# Nanobody mutations against a YokE-like PH domain

The target is a YokE-like PH domain-containing protein from Cerasibacillus.

Target sequence: MKLLAVQPYIKVQRKITTIKQTKENDQREMRLYDDRVLTKYHEFLIEDVFDMSYRNIGEYGGLLYLHTVKGVYSYQVTSTPQDFIDTFKKTFKKKR

Starting nanobody, numbered sequentially: QVQLQESGGGLVQAGGSLRLSCAASGNISNAIAMGWYRQAPGKERELVAGIIEEGSIYYADSVKGRFTISRDNAKNTVYLQMNSLKPEDTAVYYCAVFLARSSDGEITEGYWGQGTQVTVSS

The predicted pose of the binder on its target:
């Protein structure tokens, strides 16, 4: 199991304190290995991830999509994850 | 809001062909992905064929060379042409469309049709 790339992503969470509701960003990492993709809550075998894409949603980043055989998973990223996506496509996509 | 309706399923003998259609009521031009899934009794639902934004197409290994996914943007419709059908293709086939939305690392909730039964007899 060889680590190929790391992509930070966030989860915006609502935190309720005694008199106030606030938002916090939970910092997380997506790790691309030669046989899998690991996130905080999921492990995807590489054969189950057939593509990745990105859509900008505003001034602070966008959404990284994992296209899997079970559906589409989305992750909020603060900068364009182009190096991560390029590494995945260069390593695992055999057909152009 | 999007509603999807599948059609074209039925009973067919092995070696035969069917064409599934998925008509959308709503704008799907912004979809990040759309495709056909199938679920046989006792099995998990699996992706059969998908179209991703920017035009990339996926086929499951079990259907490559036999199935063709396409879309007609003017008709707001996604198709699955199924040739050389086998009994193993027997399942309920679902159309799905995924629009851009945050899910914080969870499966994105998509719009799904009600399903159309495909039965392939030997």
């Amino acid at each position: 199991m060889k680590l190929l790339a790391v992509q930070p992503y966030i989860k915006v969470q609502r935190k309720i304190t005694t008199i106030k509701q606030t938002k916090e960003n939970d910092q997380r990492e997506m790790r691309l290995y030669d046989d899998r993709v690991l996130t905080k809550y999921h492990e995807f075998l590489i054969e189950d991830v057939f593509d990745m894409s990105y859509r900008n949603i505003g001034e602070y980043g966008g959404l990284l999509y994992l296209h899997t055989v079970k559906g589409v998973y989305s992750y909020q990223v603060t900068s364009t994850p182009q190096d991560f996506i390029d590494t995945f496509k260069k390593t695992f996509k055999k057909k152009r | 809001q999007v509603q999807l309706q599948e059609s074209g399923g039925g009973l067919v003998q092995a070696g035969g062909s069917l064409r599934l259609s998925c008509a959308a009521s709503g704008n799907i031009s912004n979809a990040i992905a759309m495709g056909w899934y199938r679920q046989a009794p006792g099995k998990e639902r699996e992706l059969v064929a998908g179209i991703i934004e920017e035009g990339s197409i996926y086929y499951a290994d079990s259907v490559k060379g036999r199935f063709t996914i396409s879309r007609d943007n003017a008709k707001n419709t996604v198709y699955l042409q199924m040739n050389s059908l086998k009994p193993e293709d027997t399942a309920v086939y679902y159309c799905a469309v995924f629009l851009a939305r945050s899910s914080d690392g969870e499966i994105t909730e998509g719009y799904w049709g009600q399903g159309t039964q495909v039965t392939v007899s030997s």

Nothing here was tested at the bench, so all structures and binding effects are model predictions.

## The CDR3 loop

What does S103Q do to the starting nanobody, the first working design? Computed binding hardly moves. The binder's Ser103 hydrogen-bonds to the backbone of target Ser74, while glutamine only grazes Ile57, Leu63 and Gln76, so that bond appears dispensable.

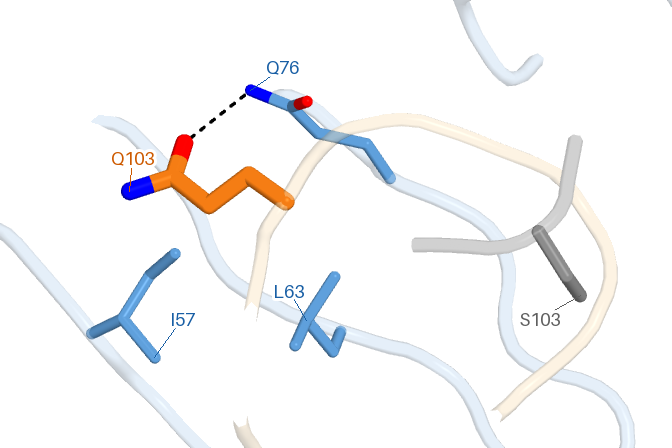
S103Q near target Ile57, Leu63 and Gln76, with the old side chain (overlaid on the new pose) gray, the new one orange and target residues blue. Each close-up shows one of several predicted models, with close polar atoms joined by dashes; some don't hold up in repeat predictions, and the text doesn't count them.

How does I107L compare? It is a far poorer predicted binder. Ile107 rests against target Tyr73, and with leucine the model cannot place the nanobody reliably. The two are isomers, so side-chain shape may matter more than hydrophobicity here.

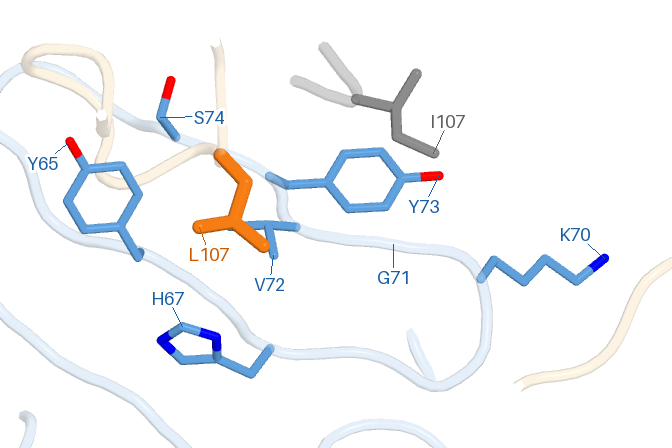
I107L overlaid on the earlier pose, near target Val72, Tyr73 and Ser74.

## CDR1 and CDR2

What happens with I32Y in CDR1? Computed binding goes down. Ile32 lies against target Tyr65 and Val72, whereas the tyrosine variant has no dependable pose. An aromatic ring may be too bulky for this spot.

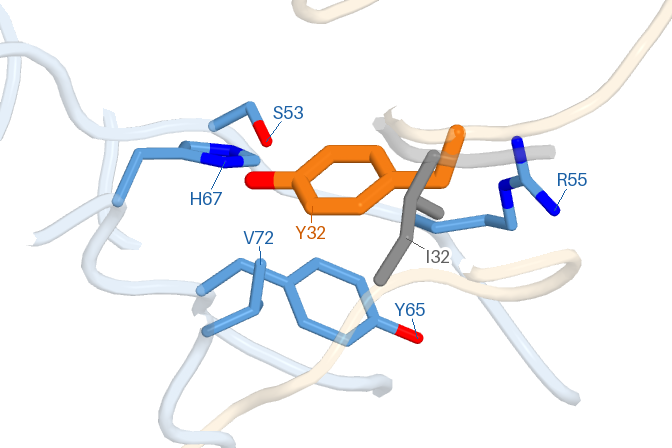
I32Y overlaid on the earlier pose, near target Arg55, Tyr65 and Val72.

What is the effect of Y58F in CDR2? Predicted binding holds steady. Both rings sit against target Phe50, suggesting that the tyrosine hydroxyl adds little.

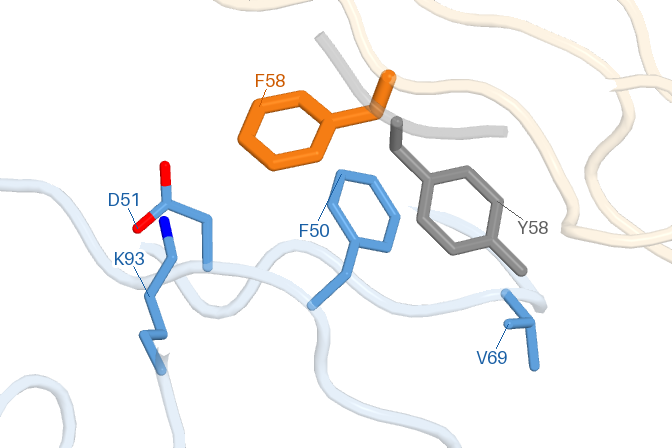
Y58F beside target Phe50, Asp51 and Val69.

How does A33L in CDR1 fare? This variant is a poorer predicted binder. Ala33 just brushes target His67 and Val72, and leucine leaves the pose uncertain. Its branched side chain may not fit the gap.

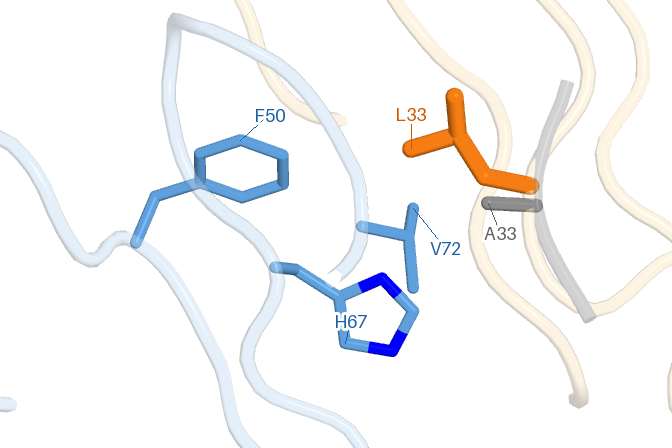
A33L with target Phe50, His67 and Val72.

And I32L, next door? Computed binding stays about level. Leucine keeps isoleucine's contact with target Tyr65 and trades Val72 for Arg55. Taken with the tyrosine result, this suggests a site suited to medium-sized aliphatic side chains.

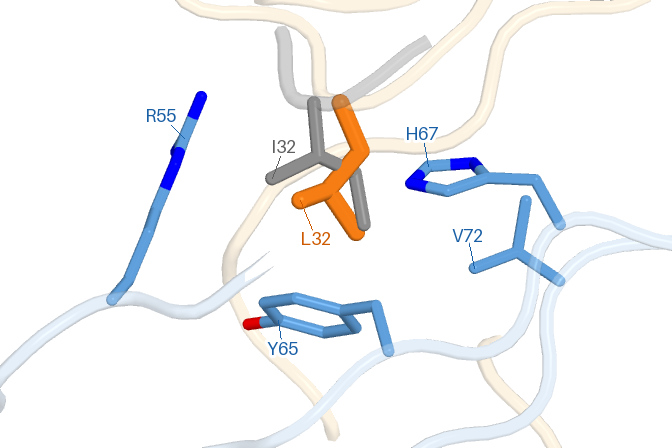
I32L among target Arg55, Tyr65, His67 and Val72.

## The CDR3 stretch along target Val72

What follows from the mutation E106Q? Predicted binding is essentially unchanged. Glu106 only skims target Val72, Tyr73 and Ser74; glutamine does the same and also brushes His42. The charge seems unimportant in this pose.

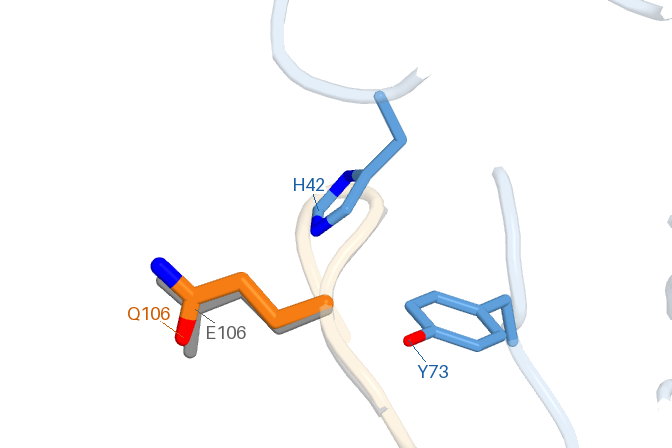
E106Q near target His42 and Tyr73.

What does T108P do? Computed binding goes up, and this variant becomes the working design. Thr108 packs against target Val72 and hydrogen-bonds to its backbone, including one bond from backbone to backbone. Proline, which has no backbone NH, gives up those bonds and lies against Gly71 and Tyr73, while the binder's Ile32 gains contact with Arg55. The ring's packing and its stiffening of the loop may outweigh the lost bonds.

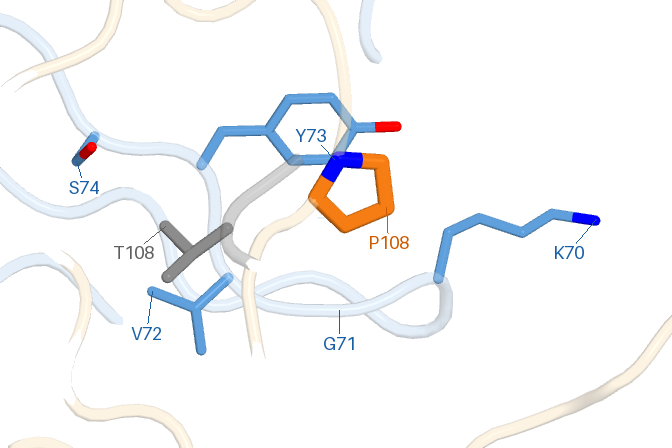
T108P along target Gly71, Val72 and Tyr73.

## The contact with target Phe50

With Pro108 in place, how does Y58R compare? It is neither a better nor a poorer predicted binder. Arginine lies against target Phe50 as tyrosine does, and the binder's Tyr37 picks up Lys70. Since phenylalanine also serves, the position seems to need only a side chain able to cover Phe50.

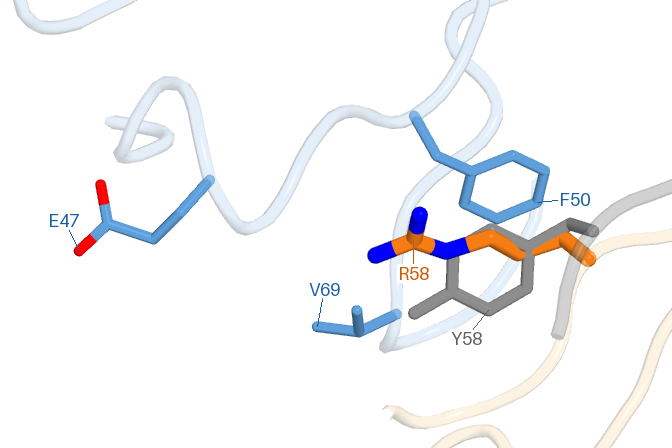
Y58R near target Glu47, Phe50 and Val69.

## CDR3 near target Leu63

What comes of S102G? Computed binding drops sharply. Ser102 makes only glancing contact with target Leu63, yet the glycine variant has no trustworthy pose. So light a contact does not explain the drop.

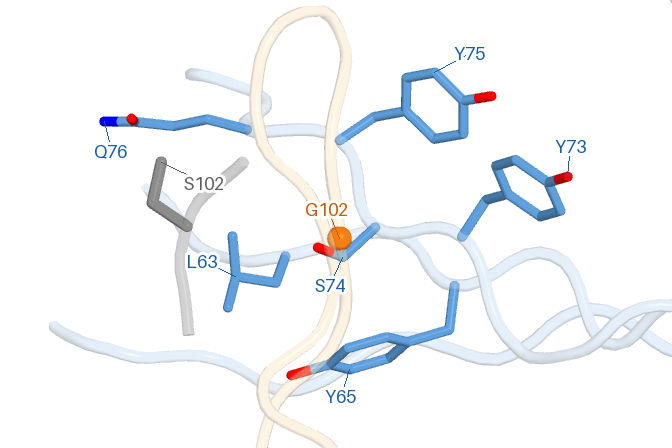
S102G overlaid on the earlier pose, near target Leu63, Tyr65 and Ser74.

What about S102A? This too is a far poorer predicted binder. Serine's light touch on target Leu63 again gives way to an uncertain pose, so glycine's flexibility alone is unlikely to be the cause.

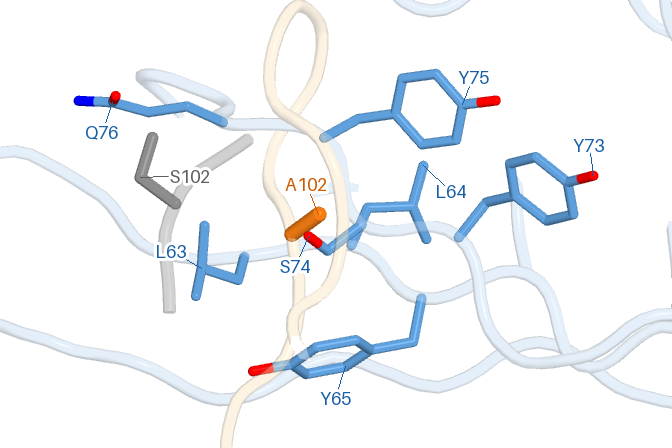
S102A overlaid on the earlier pose, near target Leu63, Tyr65 and Ser74.

And S102F? Computed binding is about the same as with serine. Phenylalanine grazes target Ile57 instead of Leu63. A hydroxyl is evidently not required, and the contacts leave open why only the two smallest replacements do badly.

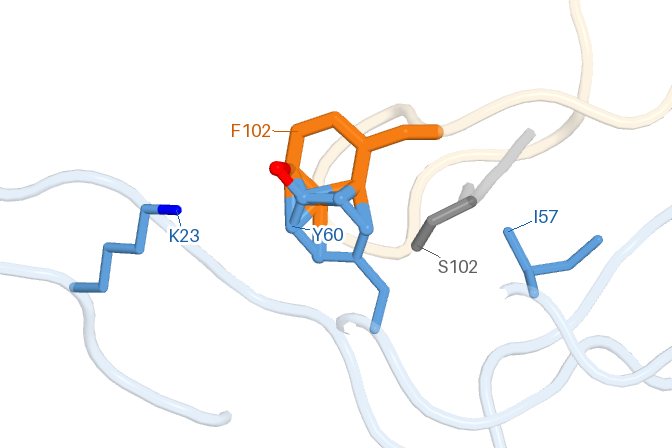
S102F near target Lys23, Ile57 and Tyr60, with the old binder overlaid on the new pose.

## CDR2 near target Asp51

How does I52S turn out? Computed binding goes up a great deal, making this the working design. Ile52 presses against target Asp51 and His67; serine keeps both contacts and adds a hydrogen bond to Asp51. A small hydroxyl probably suits that carboxylate better than a bulky hydrocarbon does.

The pose also shifts, bringing the binder's Glu54 against target Ser53 and its Ser56 against Asp51. In exchange, the binder's Ile32 leaves Arg55, Ser103 loses a hydrogen bond to Ser74, and Asp104 leaves Lys11. The gain may owe something to this whole rearrangement.

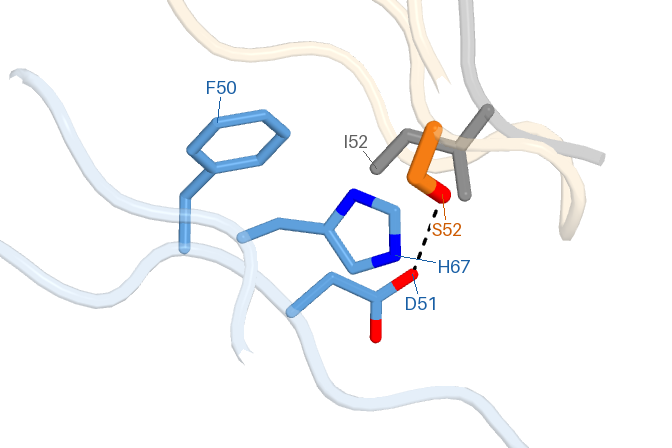
I52S beside target Phe50, Asp51 and His67.

## Both sides of CDR3

In the design carrying Ser52 and Pro108, what does I107E do? Predicted binding falls steeply. Ile107 now only skims target Leu63 and Ser74, and glutamate skims Tyr73 in a shifted pose. The binder's Pro108 swaps Tyr65 for Tyr73, while its Asn30 and Glu53 lose contacts with Arg55. Given the leucine result, isoleucine may help shape the loop.

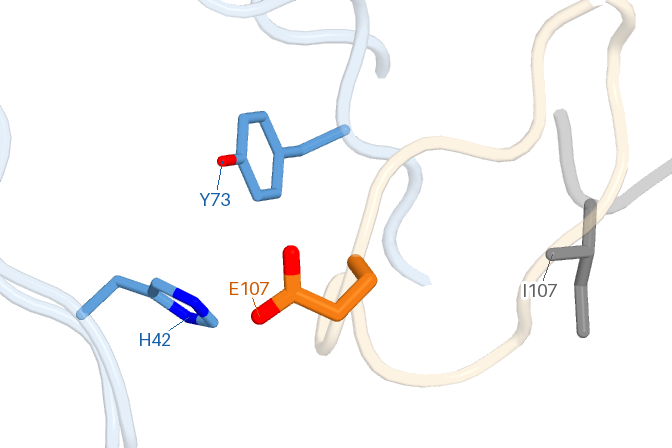
I107E near target His42 and Tyr73, with the old binder overlaid on the new pose.

Where does R101P leave the design? It is a poorer predicted binder. Arg101 has no consistent target contact, and proline brushes Leu63, Tyr65 and Ser74 as the pose moves. The binder gains hydrogen bonds from the Ala31 backbone to Arg55 and from Glu106 to Tyr9, plus a salt bridge from Asp104 to Lys11. However, Pro108 comes away from Tyr65 and Ser74, which may cost more than these additions return.

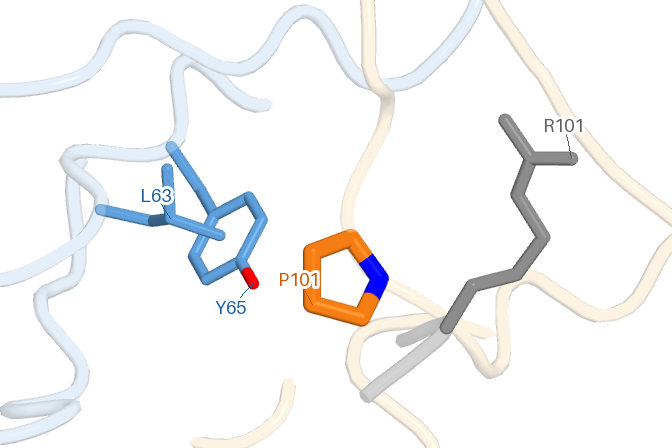
R101P near target Leu63 and Tyr65, with the old binder overlaid on the new pose.

What happens with A100E? Computed binding goes down heavily. Ala100 lightly touches target Arg55 and Tyr65, and with glutamate no reliable pose emerges. Although the arginine offers an opposite charge, there may be too little room for a longer side chain.

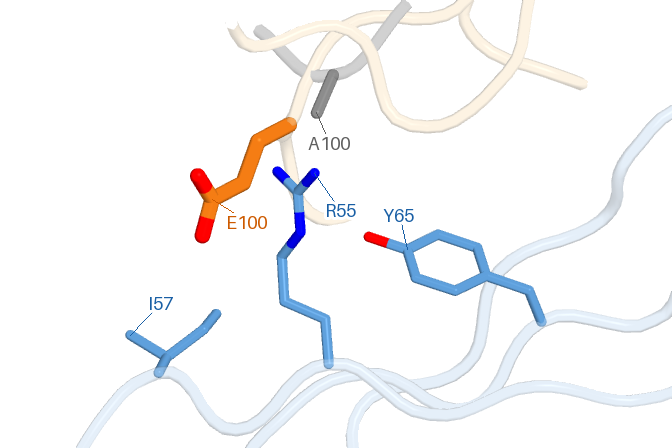
A100E with target Arg55, Ile57 and Tyr65.

## CDR1 near target His67

How does A33M fare? Computed binding shows little change. Where alanine grazes target His67 and Val72, methionine packs against both and against Phe50. The pose shifts: the binder's Ile32 regains Arg55 and Tyr37 hydrogen-bonds to the Val69 backbone, but Glu53 loses its packing on Arg55. Flexible methionine may fit more easily than leucine, though leucine was tried in a different working design.

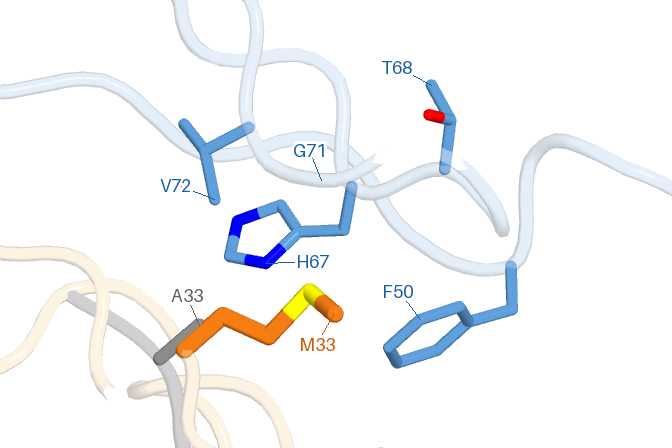
A33M among target Phe50, His67 and Val72.

## What the target wants

The best design carries I52S and T108P. It is a far better predicted binder than the starting nanobody, with a moderately confident modelled interface.

Final sequence: QVQLQESGGGLVQAGGSLRLSCAASGNISNAIAMGWYRQAPGKERELVAGISEEGSIYYADSVKGRFTISRDNAKNTVYLQMNSLKPEDTAVYYCAVFLARSSDGEIPEGYWGQGTQVTVSS

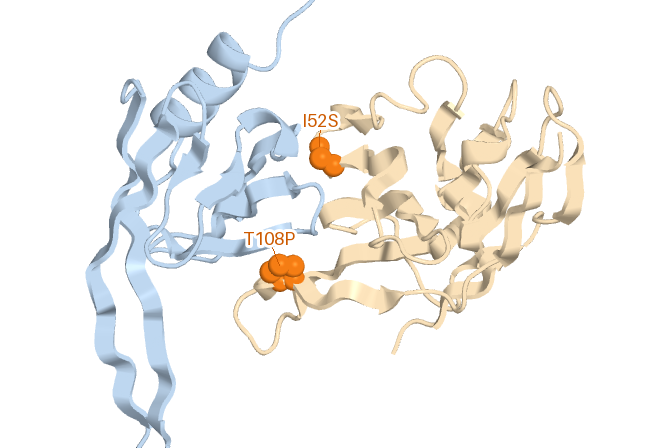
The final complex, with the target pale blue, the binder pale orange and the mutated side chains as orange spheres.

The predictions favor small polar side chains facing target Asp51, which hydrogen-bonds to the binder's Ser52 and Ser56. Acidic binder residues meet the nearby basic ones: Glu53 and Glu106 form salt bridges with Arg55, and Glu54 with Lys89. The binder's Asn30 adds a backbone hydrogen bond to Arg55. These describe the final model, and their individual worth is untested in that pose.

Over target Tyr65 and Val72, the predictions favor compact nonpolar side chains, with isoleucine or leucine at binder position 32 and proline at 108. The binder's Phe98 covers Gly71 and Val72, and Leu47 meets Val69. Target Phe50 accepts tyrosine, phenylalanine or arginine from binder position 58.

The predictions also favor keeping the binder's Ala100, Arg101 and Ile107, and avoiding glycine or alanine at 102, tyrosine at 32 and leucine at 33. Several of these positions make little direct contact, so a light touch on the target does not mean a residue is free to change.